Target, an AraC family transcriptional regulator from Flavobacteriales: MHLTSKYLTTIIRKQTGKSILVWINEAVITQAKSLLKTTNLSVMEIADVLNFAESSLFCRFFKRYTSMTPSAYRGN

Starting antibody Fv: VH: EVKLEESGGGLVQPGGSMKLSCATSGFNFDNYWMDWVRQSPEKGLEWVAEILNKKNGSATYYAESVKGRFTISRDDSKRRVYLQMNTLRAEDTGIYYCTGYPDNYTYIAYWGQGTLVTVSA VL: DVVMTQTPLSLPVSLGNQASISCRSSQSLLTSDGNSSLHWYLQKPGQSPKLLIYKASNRASGVPDRFSGSGSGTDFTLKISRVEAEDLGVYFCSQWLEDPATFGSGTKLEIK

Backbone model:
């Protein structure tokens, strides 16, 4: 079940004061942190599970939101 | 003694092409993500493109205004970064800076001196 | 894109006085480690920008302690406690939490 990003942005902004992109990004980061700490999935497998087209996009995204690479985060 | 030196700018007509080059020294190039940022009176500072280091697949990212027209690349053996600019438009006029940061940073750390690109008939 | 709004655009100041520059982002720049993805650059006349402050409040190497950054989330301030002639130029705030990286329009610090 897929909703358009503009429709979701409207709903989330009304209820939280955040754009849909901010809200989605926070949820993805929470999921990524969980997968990194609680599973043995590779960074590539996590990127695939989270629907990133490439693992490098996931790594760049994760680093910007957390100030750490996925590998660094897992090893803490 | 970090050094970023851009070259290849100049005057070009709309629809033309130009290739910028950036020579780097004074840091471990293999650990750096490299970017181009441009500056114009109309739009101020505007990020243009990024290329990641080899251990991150040398992945490339582009501002929407330049996608399909510009190509960023790097030569790790020569420690150089390039920007191939095709189908140039008047709004591409500006000073182009080679920039970069270590892959554990999330902000631009170093800027070159810039090279002027003028797109005018 | 995240819009960065700087005020004032021009800031005349007497040497030795304090200067204060404001930057506001159109959305929160908080990262999950409690920092903010807000950076300050100084472009002196005839030069390229140089990093001044990173992550809202951290001075880059070689930056004097008369420069200080503060703020979190959406509202940020750069202060210069005693302006010197070498501090003149255009100050830019920047974010790179979201792509693309975006910059404020700049604040020109100049002698009154």
């Amino acid at each position: 079940m897929h909703l358009t990003s503009k429709y979701l942005t409207t709903i989330i902004r009304k209820q939280t004061g955040k754009s849909i992109l901010v809200w989605i990004n926070e949820a993805v980061i929470t999921q990524a942190k969980s997968l990194l700490k609680t599973t043995n999935l590779s960074v590539m497998e996590i990127a695939d599970v989270l629907n990133f087209a490439e693992s490098s996009l996931f790594c760049r995204f994760f680093k910007r939101y957390t100030s750490m690479t996925p590998s660094a985060y897992r090893g803490n | 003694e970090v050094k970023l030196e851009e070259s290849g700018g100049g005057l070009v007509q709309p629809g033309g092409s130009m290739k910028l080059s950036c020579a780097t020294s004074g840091f471990n190039f293999d650990n750096y993500w490299m970017d181009w940022v441009r500056q114009s009176p109309e739009k101020g500072l505007e990020w243009v493109a990024e290329i990641l280091n080899k251990k991150n697949g040398s992945a490339t990212y582009y501002a929407e205004s330049v996608k399909g027209r510009f190509t960023i690349s790097r030569d790790d053996s020569k420690r150089r970064v390039y920007l191939q600019m095709n189908t140039l438009r008047a709004e591409d006029t500006g000073i182009y800076y080679c920039t970069g940061y270590p892959d554990n940073y999330t902000y631009i750390a170093y800027w070159g001196q810039g090279t002027l690109v003028t797109v005018s008939a | 894109d995240v819009v960065m709004t700087q005020t004032p655009l021009s800031l005349p100041v007497s040497l030795g006085n304090q200067a204060s520059i404001s930057c506001r982002s159109s959305q929160s720049l908080l990262t999950s480690d409690g920092n903010s993805s807000l950076h300050w650059y100084l472009q002196k006349p005839g030069q390229s920008p140089k990093l001044l402050i990173y992550k809202a409040s951290n001075r880059a190497s070689g930056v004097p302690d008369r420069f200080s950054g503060s703020g979190s989330g959406t509202d940020f301030t750069l202060k210069i406690s005693r302006v010197e002639a070498e501090d003149l130029g255009v100050y830019f705030c920047s974010q790179w939490l979201e792509d693309p990286a975006t910059f404020g329009s700049g604040t020109k610090l100049e002698i009154k």

The site centered on the target's helical residues Arg60, Lys63, Arg64 and Tyr65, and the loop that follows. H:Glu50 and L:Asp99 formed salt bridges to both arginines, while the third heavy-chain loop met Lys63. H: and L: mark the binder's heavy and light chains, each numbered sequentially; unprefixed residues are the target's. All structures and binding changes were computed, and none came from the lab. Each design was compared with the baseline, the best so far.

Design 1 changed H:asparagine 56 to glutamine, H:tyrosine 101 to arginine, H:threonine 106 to leucine and L:leucine 97 to tyrosine. The originals respectively grazed Ser56 and Cys59, hydrogen-bonded to Arg64, and packed against Lys63 and Tyr65. Were the binder to adopt these, the predicted result would be a loss of binding. No reliable pose emerged; the added arginine may have been repelled by this basic patch.

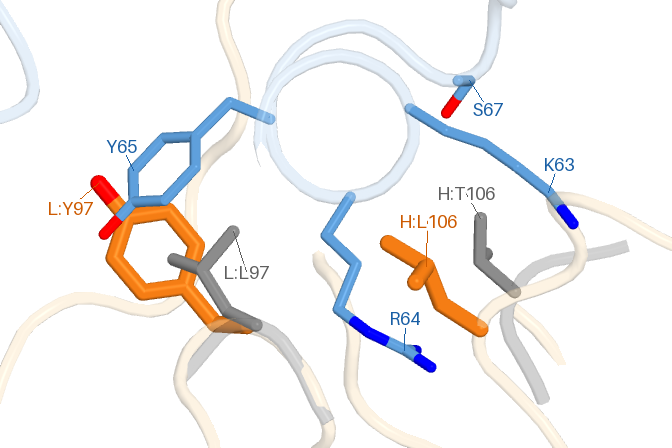
H:Thr106 to leucine and L:Leu97 to tyrosine, overlaid on the baseline pose near Lys63, Arg64 and Tyr65, with old side chains gray, new ones orange and target residues blue. Only one of the repeated predictions is pictured each time, with dashes for its possible hydrogen bonds; the text counts only contacts that most of the models share.

Design 2 changed H:tyrosine 105 to lysine, L:serine 32 to aspartate and L:aspartate 33 to glutamate. H:Tyr105's backbone bonded to Lys63, L:Ser32 to Lys33 and Tyr65, and L:Asp33 to Ser67. Introducing these lowered predicted affinity. The placement was uncertain, perhaps because longer side chains disturbed close hydrogen bonds.

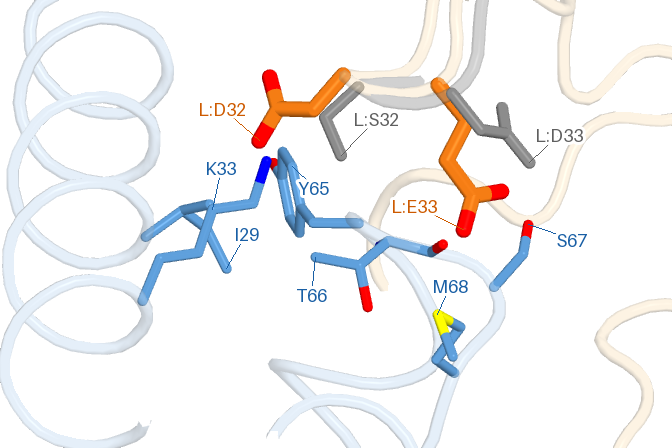
L:Ser32 to aspartate and L:Asp33 to glutamate, overlaid near Lys33, Tyr65 and Ser67.

Design 3 changed H:asparagine 56 to aspartate, H:aspartate 103 to glutamate, L:serine 36 to tyrosine and L:proline 100 to threonine. Only H:Asp103 had a definite contact, a backbone bond to Lys63. In this variant, modelled recognition was poorer. Without a dependable complex, the cause stayed unclear.

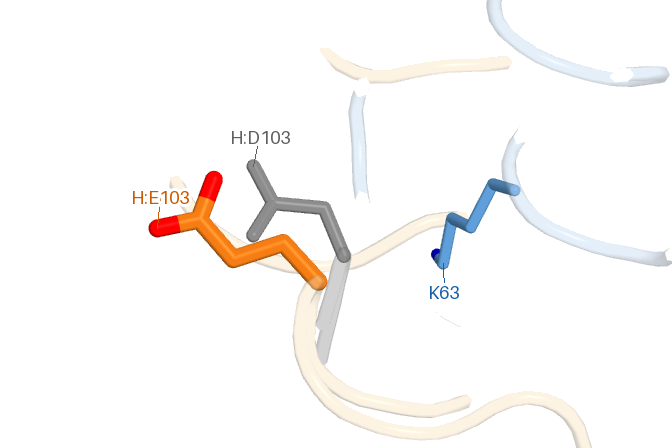
H:Asp103 to glutamate, overlaid beside Lys63.

Design 4 changed H:glutamate 50 to glutamine, L:serine 32 to arginine and L:aspartate 33 to glutamate, altering the partners of both arginines, Lys33, Tyr65 and Ser67. The predicted verdict was an impaired binder. Its pose was unresolved, and removing an acid while adding a base probably suited the positive surface poorly.

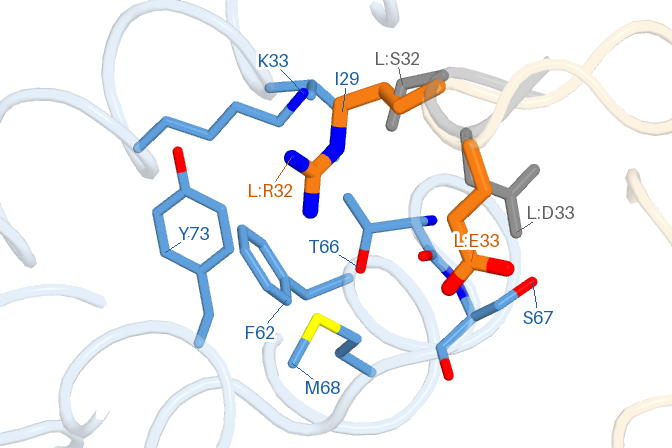
L:Ser32 to arginine and L:Asp33 to glutamate, overlaid near Lys33 and Ser67.

Design 5 changed H:tyrosine 101 to glycine, L:glutamate 98 to aspartate and L:aspartate 99 to serine. These had bonded respectively to Arg64, to Asn25 and Tyr65, and to both arginines. Binding would be expected to fall with these mutations. The model could not place the binder securely, plausibly because serine cannot replace a salt bridge.

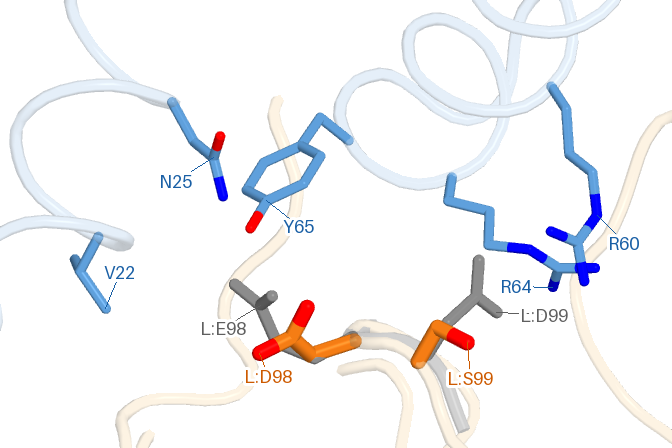
L:Asp99 to serine and L:Glu98 to aspartate, overlaid near Arg60, Arg64 and Tyr65.

Design 6 changed H:glutamate 50 to alanine, H:alanine 59 to glutamine and L:leucine 97 to phenylalanine. The originals paired with the arginines, brushed Ser56 and rested against Tyr65. Introducing these reduced computed affinity and left the docking doubtful. Lost charge or added bulk could have been responsible.

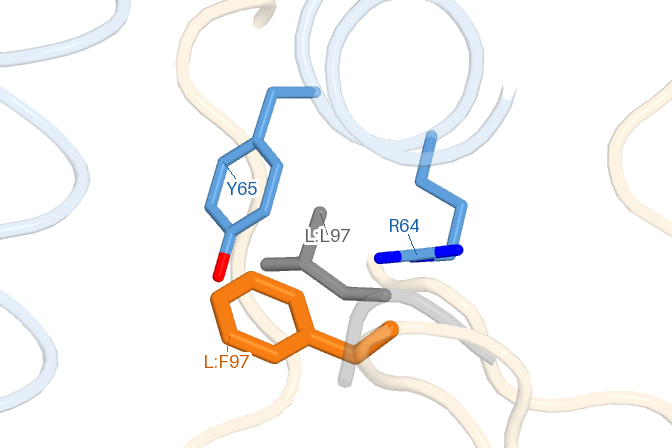
L:Leu97 to phenylalanine, with Arg64 and Tyr65.

Design 7 changed H:tryptophan 33 to tyrosine, H:asparagine 56 to aspartate and L:serine 28 to arginine. H:Trp33 lay against Arg60 and Lys63, H:Asn56 grazed Ser56 and Cys59, and L:Ser28 had no lasting contact. Predicted recognition was better, and this became the baseline.

H:Tyr33 only brushed Lys63 and Thr69, H:Asp56 brushed Thr69, and L:Arg28 stayed unengaged. H:Thr106 gained a backbone bond involving Arg64, but H:Glu50 lost its bridge to that residue, and H:Tyr61 and H:Tyr105 lost contacts too. These changes did not readily explain the gain.

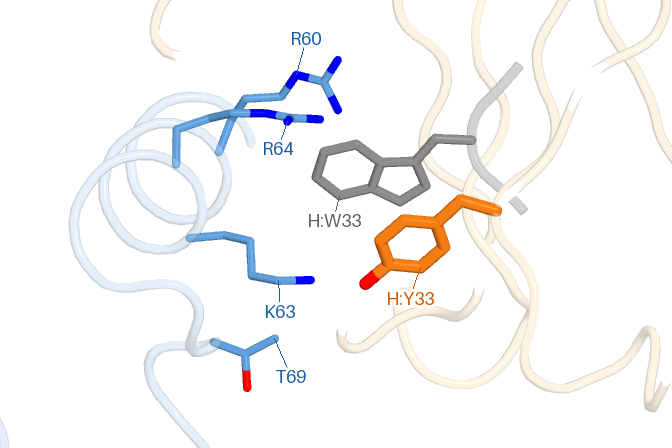
H:Trp33 to tyrosine, with Arg60, Lys63, Arg64 and Thr69.

Design 8 changed H:leucine 52 to methionine, H:threonine 106 to glutamine and L:leucine 97 to lysine. H:Leu52 skimmed Arg60, H:Thr106 met Lys63, Arg64 and Ser67, and L:Leu97 packed against Tyr65. The computed verdict was a severely impaired binder, with no trustworthy pose. The lysine may have put unwelcome charge near Arg64.

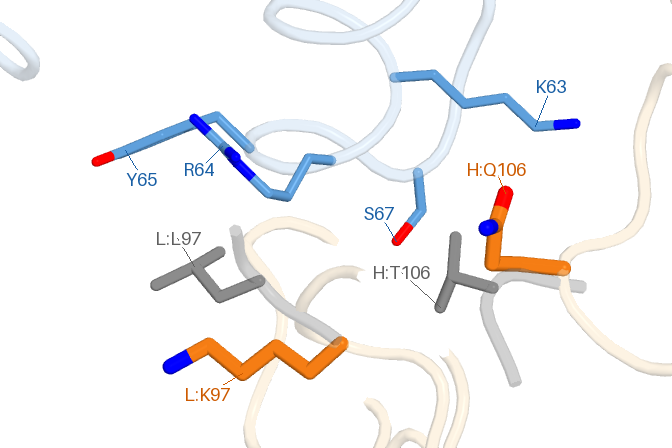
H:Thr106 to glutamine and L:Leu97 to lysine, with Lys63, Arg64, Tyr65 and Ser67.

Design 9 changed H:tyrosine 33 back to tryptophan, H:leucine 52 to methionine, H:aspartate 103 to proline and H:threonine 106 to glutamine. H:Tyr33 and H:Leu52 had only glancing contacts, H:Asp103's backbone bonded to Lys63, and H:Thr106 met Lys63, Arg64 and Ser67. The predicted result was a large improvement in binding, and all four were carried forward.

The pose shifted. H:Trp33 covered Cys59, Lys63 and Thr69, and H:Met52 packed against Ser56, Cys59 and Arg60. H:Pro103 made a backbone-to-backbone bond with Thr69, while H:Gln106 bonded to Ser67 and the backbone of Lys63 and Arg64. H:Asn53, H:Lys55 and H:Asp56 now engaged the Pro70–Ser71 region, although H:Tyr101, L:Ser32 and L:Trp96 each lost a bond.

The broad indole and flexible methionine probably fitted the helix face, and proline may have stiffened its loop, but no mutation was tested alone. Two had also appeared in design 8, suggesting that their effect depended on the accompanying mutations.

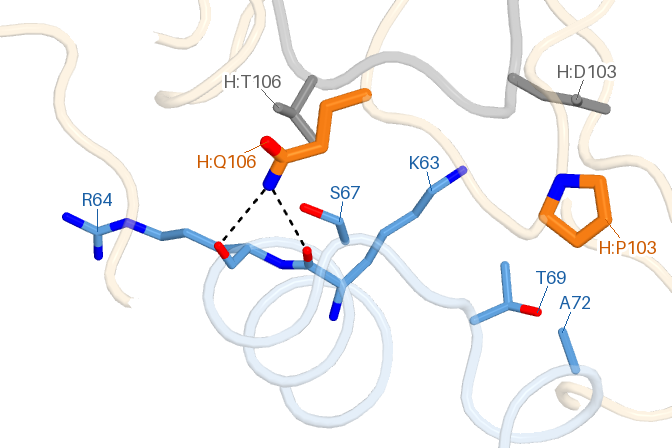
H:Thr106 to glutamine and H:Asp103 to proline, with Lys63, Arg64, Ser67 and Thr69.

Design 10 changed H:methionine 52 to aspartate, H:proline 103 to glutamate and H:asparagine 104 to aspartate. The first packed around Cys59, the second bonded to Thr69, and the third grazed Ser67 and Met68. Introducing these acids sharply lowered predicted affinity and left no credible pose. Extra negative charge apparently could not replace packing and loop shape.

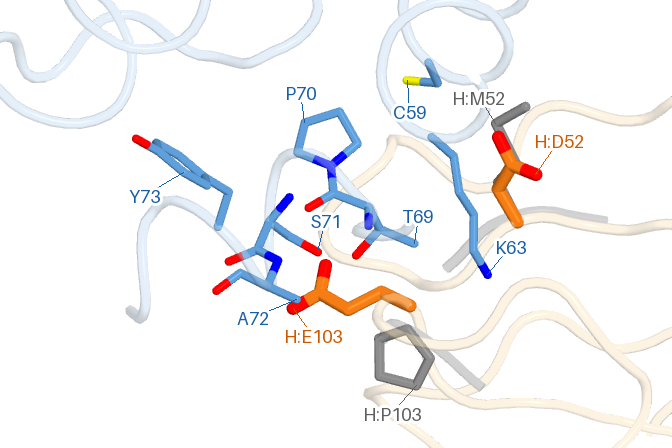
H:Pro103 to glutamate and H:Met52 to aspartate, overlaid near Cys59, Lys63 and Thr69.

Design 11 changed H:tryptophan 33 to valine, H:glutamate 50 to aspartate, H:tyrosine 101 to phenylalanine and H:asparagine 104 to valine. The originals respectively covered Cys59, Lys63 and Thr69, paired with Arg60, leaned on Lys63, and brushed Ser67 and Met68. Modelled recognition was much poorer and the orientation uncertain. Valine probably left much of the tryptophan's space empty.

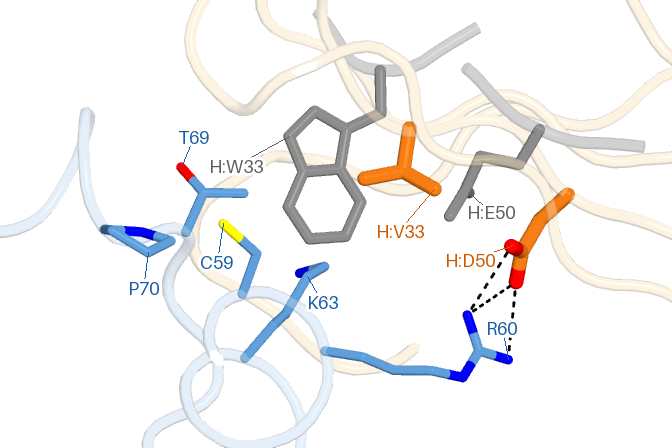
H:Trp33 to valine and H:Glu50 to aspartate, with Cys59, Arg60, Lys63 and Thr69.

Design 12 changed H:alanine 59 to valine, H:proline 102 to valine and L:glutamate 98 to aspartate. H:Ala59 touched Ser56, H:Pro102's backbone bonded to Lys63, and L:Glu98 formed a salt bridge with Arg64. The predicted verdict was a greatly impaired binder.

H:Val59 and L:Asp98 kept those contacts, but H:Val102 disengaged. H:Pro103 lost its bond to Thr69, and H:Tyr105 and H:Gln106 lost bonds to Lys63, despite new contacts from H:Tyr101, L:Ser32 and L:Trp96. This suggested that the proline had held the loop's backbone in register.

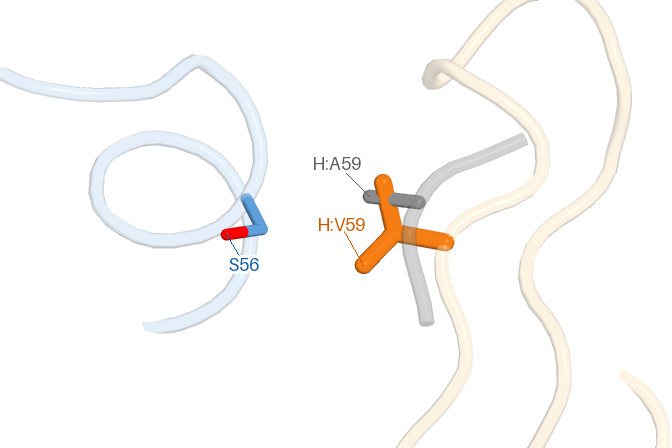
H:Ala59 to valine, beside Ser56.

Design 13 changed H:aspartate 56 to methionine, H:tyrosine 101 to glutamate and H:tyrosine 105 to leucine. H:Asp56 bonded to Ser71's side chain and backbone, H:Tyr101 leaned on Lys63, and H:Tyr105's backbone bonded to Lys63 and Ser67. The expected result was a large loss of binding. No firm pose remained, perhaps because methionine could not reproduce the Ser71 bonds.

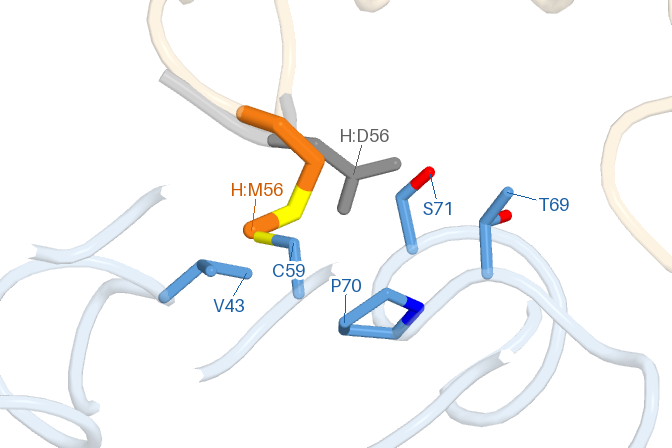
H:Asp56 to methionine, overlaid near Cys59, Pro70 and Ser71.

Design 14 changed H:asparagine 53 to phenylalanine, H:tyrosine 101 to methionine and L:glutamate 98 to tyrosine, replacing partners of Ser71, Lys63 and Arg64. Introducing these greatly lowered computed affinity, and the docking became unreliable. A bulky nonpolar ring probably suited Ser71 less well than a hydrogen-bonding amide.

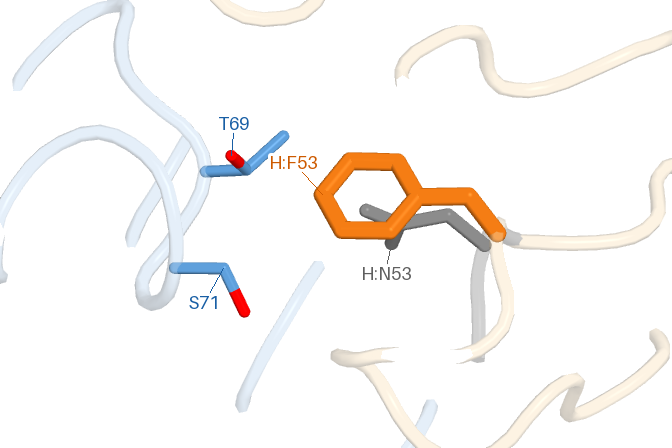
H:Asn53 to phenylalanine, with Thr69 and Ser71.

Design 15 changed H:methionine 52 to isoleucine, H:glycine 57 to phenylalanine, H:tyrosine 101 to leucine and L:glutamate 98 to aspartate. The originals respectively packed around Cys59, skimmed Met44, leaned on Lys63 and paired with Arg64. Predicted recognition was far poorer, with no settled placement. Branching at H:52 or bulk at H:57 may have distorted their shared loop.

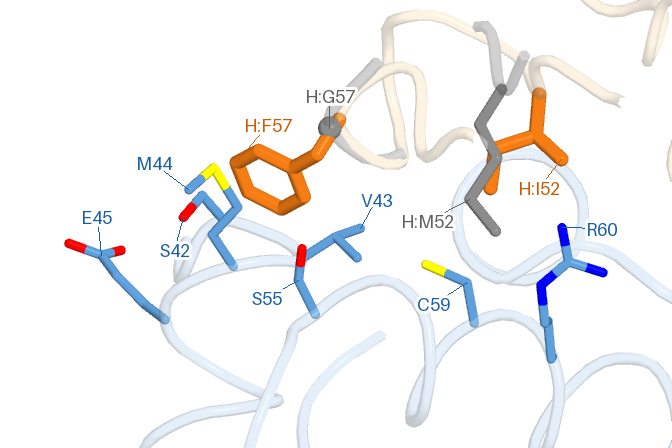
H:Met52 to isoleucine and H:Gly57 to phenylalanine, overlaid near Met44, Cys59 and Arg60.

Design 16 changed H:tyrosine 101 to glutamine, H:asparagine 104 to threonine and L:glutamate 98 to glycine. These had leaned on Lys63, grazed Ser67 and Met68, and paired with Arg64. The predicted verdict was an improved binder, which became the baseline.

H:Gln101 hydrogen-bonded to Lys63, H:Thr104 remained peripheral, and L:Gly98 made no lasting contact. H:Tyr105 gained packing against Ser67, while H:Gln106 traded its Ser67 packing and bonds to the target backbone for packing against Lys63. The neutral amide plausibly suited the lysine's amino group, though its contribution was not isolated. L:Glu98's salt bridge appeared dispensable in this combination.

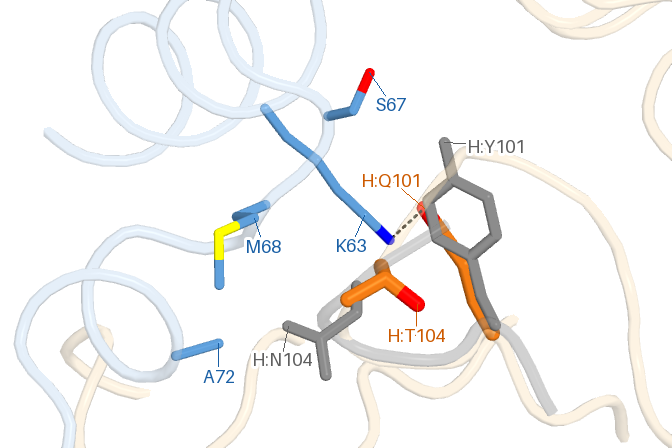
H:Asn104 to threonine and H:Tyr101 to glutamine, with Lys63, Ser67 and Met68.

Design 17 changed H:aspartate 56 to glutamine, H:tyrosine 105 to tryptophan and L:aspartate 33 to serine. H:Asp56 held Pro70 and Ser71, H:Tyr105 engaged Lys63 and Ser67, and L:Asp33 brushed Ser67. Binding would be expected to drop steeply with these mutations. The complex was poorly defined; both larger side chains may have crowded close contacts.

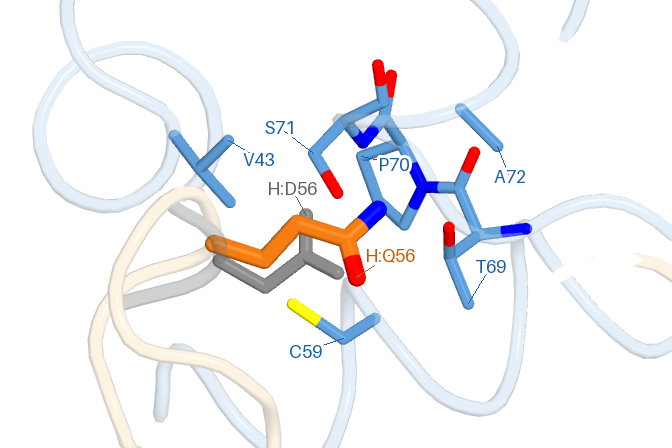
H:Asp56 to glutamine, overlaid near Thr69, Pro70 and Ser71.

Design 18 changed H:glutamate 50 to serine, H:aspartate 56 to alanine and L:aspartate 99 to glutamate. H:Glu50 now only skimmed Arg60, H:Asp56 bonded to Ser71, and L:Asp99 bridged both arginines. Introducing these sharply reduced predicted affinity and gave no convincing pose. Alanine could not bond to Ser71 through its side chain, and glutamate may have overreached the arginines.

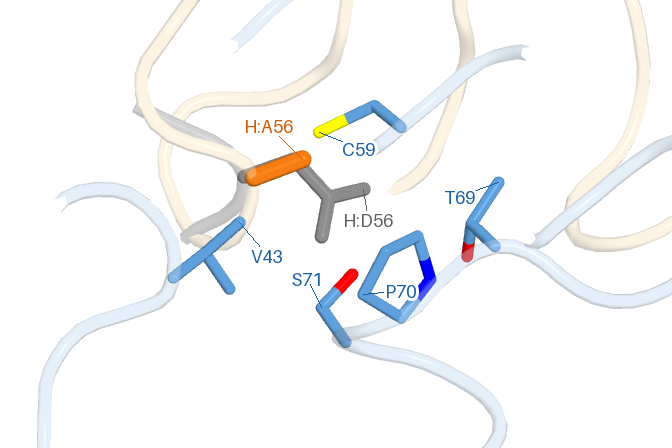
H:Asp56 to alanine, overlaid near Cys59, Pro70 and Ser71.

Design 16 was the best overall, with a confidently modelled interface and far better predicted binding than the starting antibody.

Its sequence: VH: EVKLEESGGGLVQPGGSMKLSCATSGFNFDNYWMDWVRQSPEKGLEWVAEIMNKKDGSATYYAESVKGRFTISRDDSKRRVYLQMNTLRAEDTGIYYCTGQPPTYQYIAYWGQGTLVTVSA VL: DVVMTQTPLSLPVSLGNQASISCRSSQRLLTSDGNSSLHWYLQKPGQSPKLLIYKASNRASGVPDRFSGSGSGTDFTLKISRVEAEDLGVYFCSQWLGDPATFGSGTKLEIK

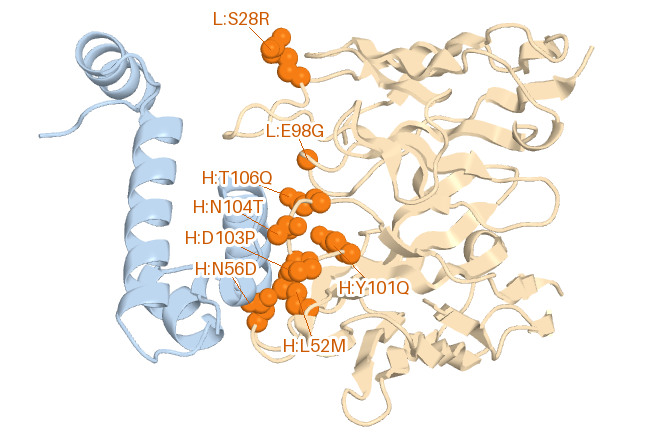
The final complex, with the target pale blue, the binder pale orange and side chains differing from the start as orange spheres.

The predictions favored tryptophan at H:33 and methionine at H:52 to cover the helix around Cys59 and Arg60, and short polar residues, H:Asn53 and H:Asp56, to hold Ser71. At Lys63 and the adjoining loop, they favored glutamine at H:101 and H:106, with backbone bonds from H:Pro102, H:Pro103 and H:Tyr105. On the light chain, L:Asp99 supplied the acid for Arg60 and Arg64, and L:Ser32 bonded to Tyr65's backbone.

They disfavored designs that added positive charge near the basic patch, swapped packing residues for acids, put bulky nonpolar groups beside Ser71, or replaced H:Pro102, L:Leu97 or L:Asp99. Because every design combined mutations, these preferences remain inferences about individual positions.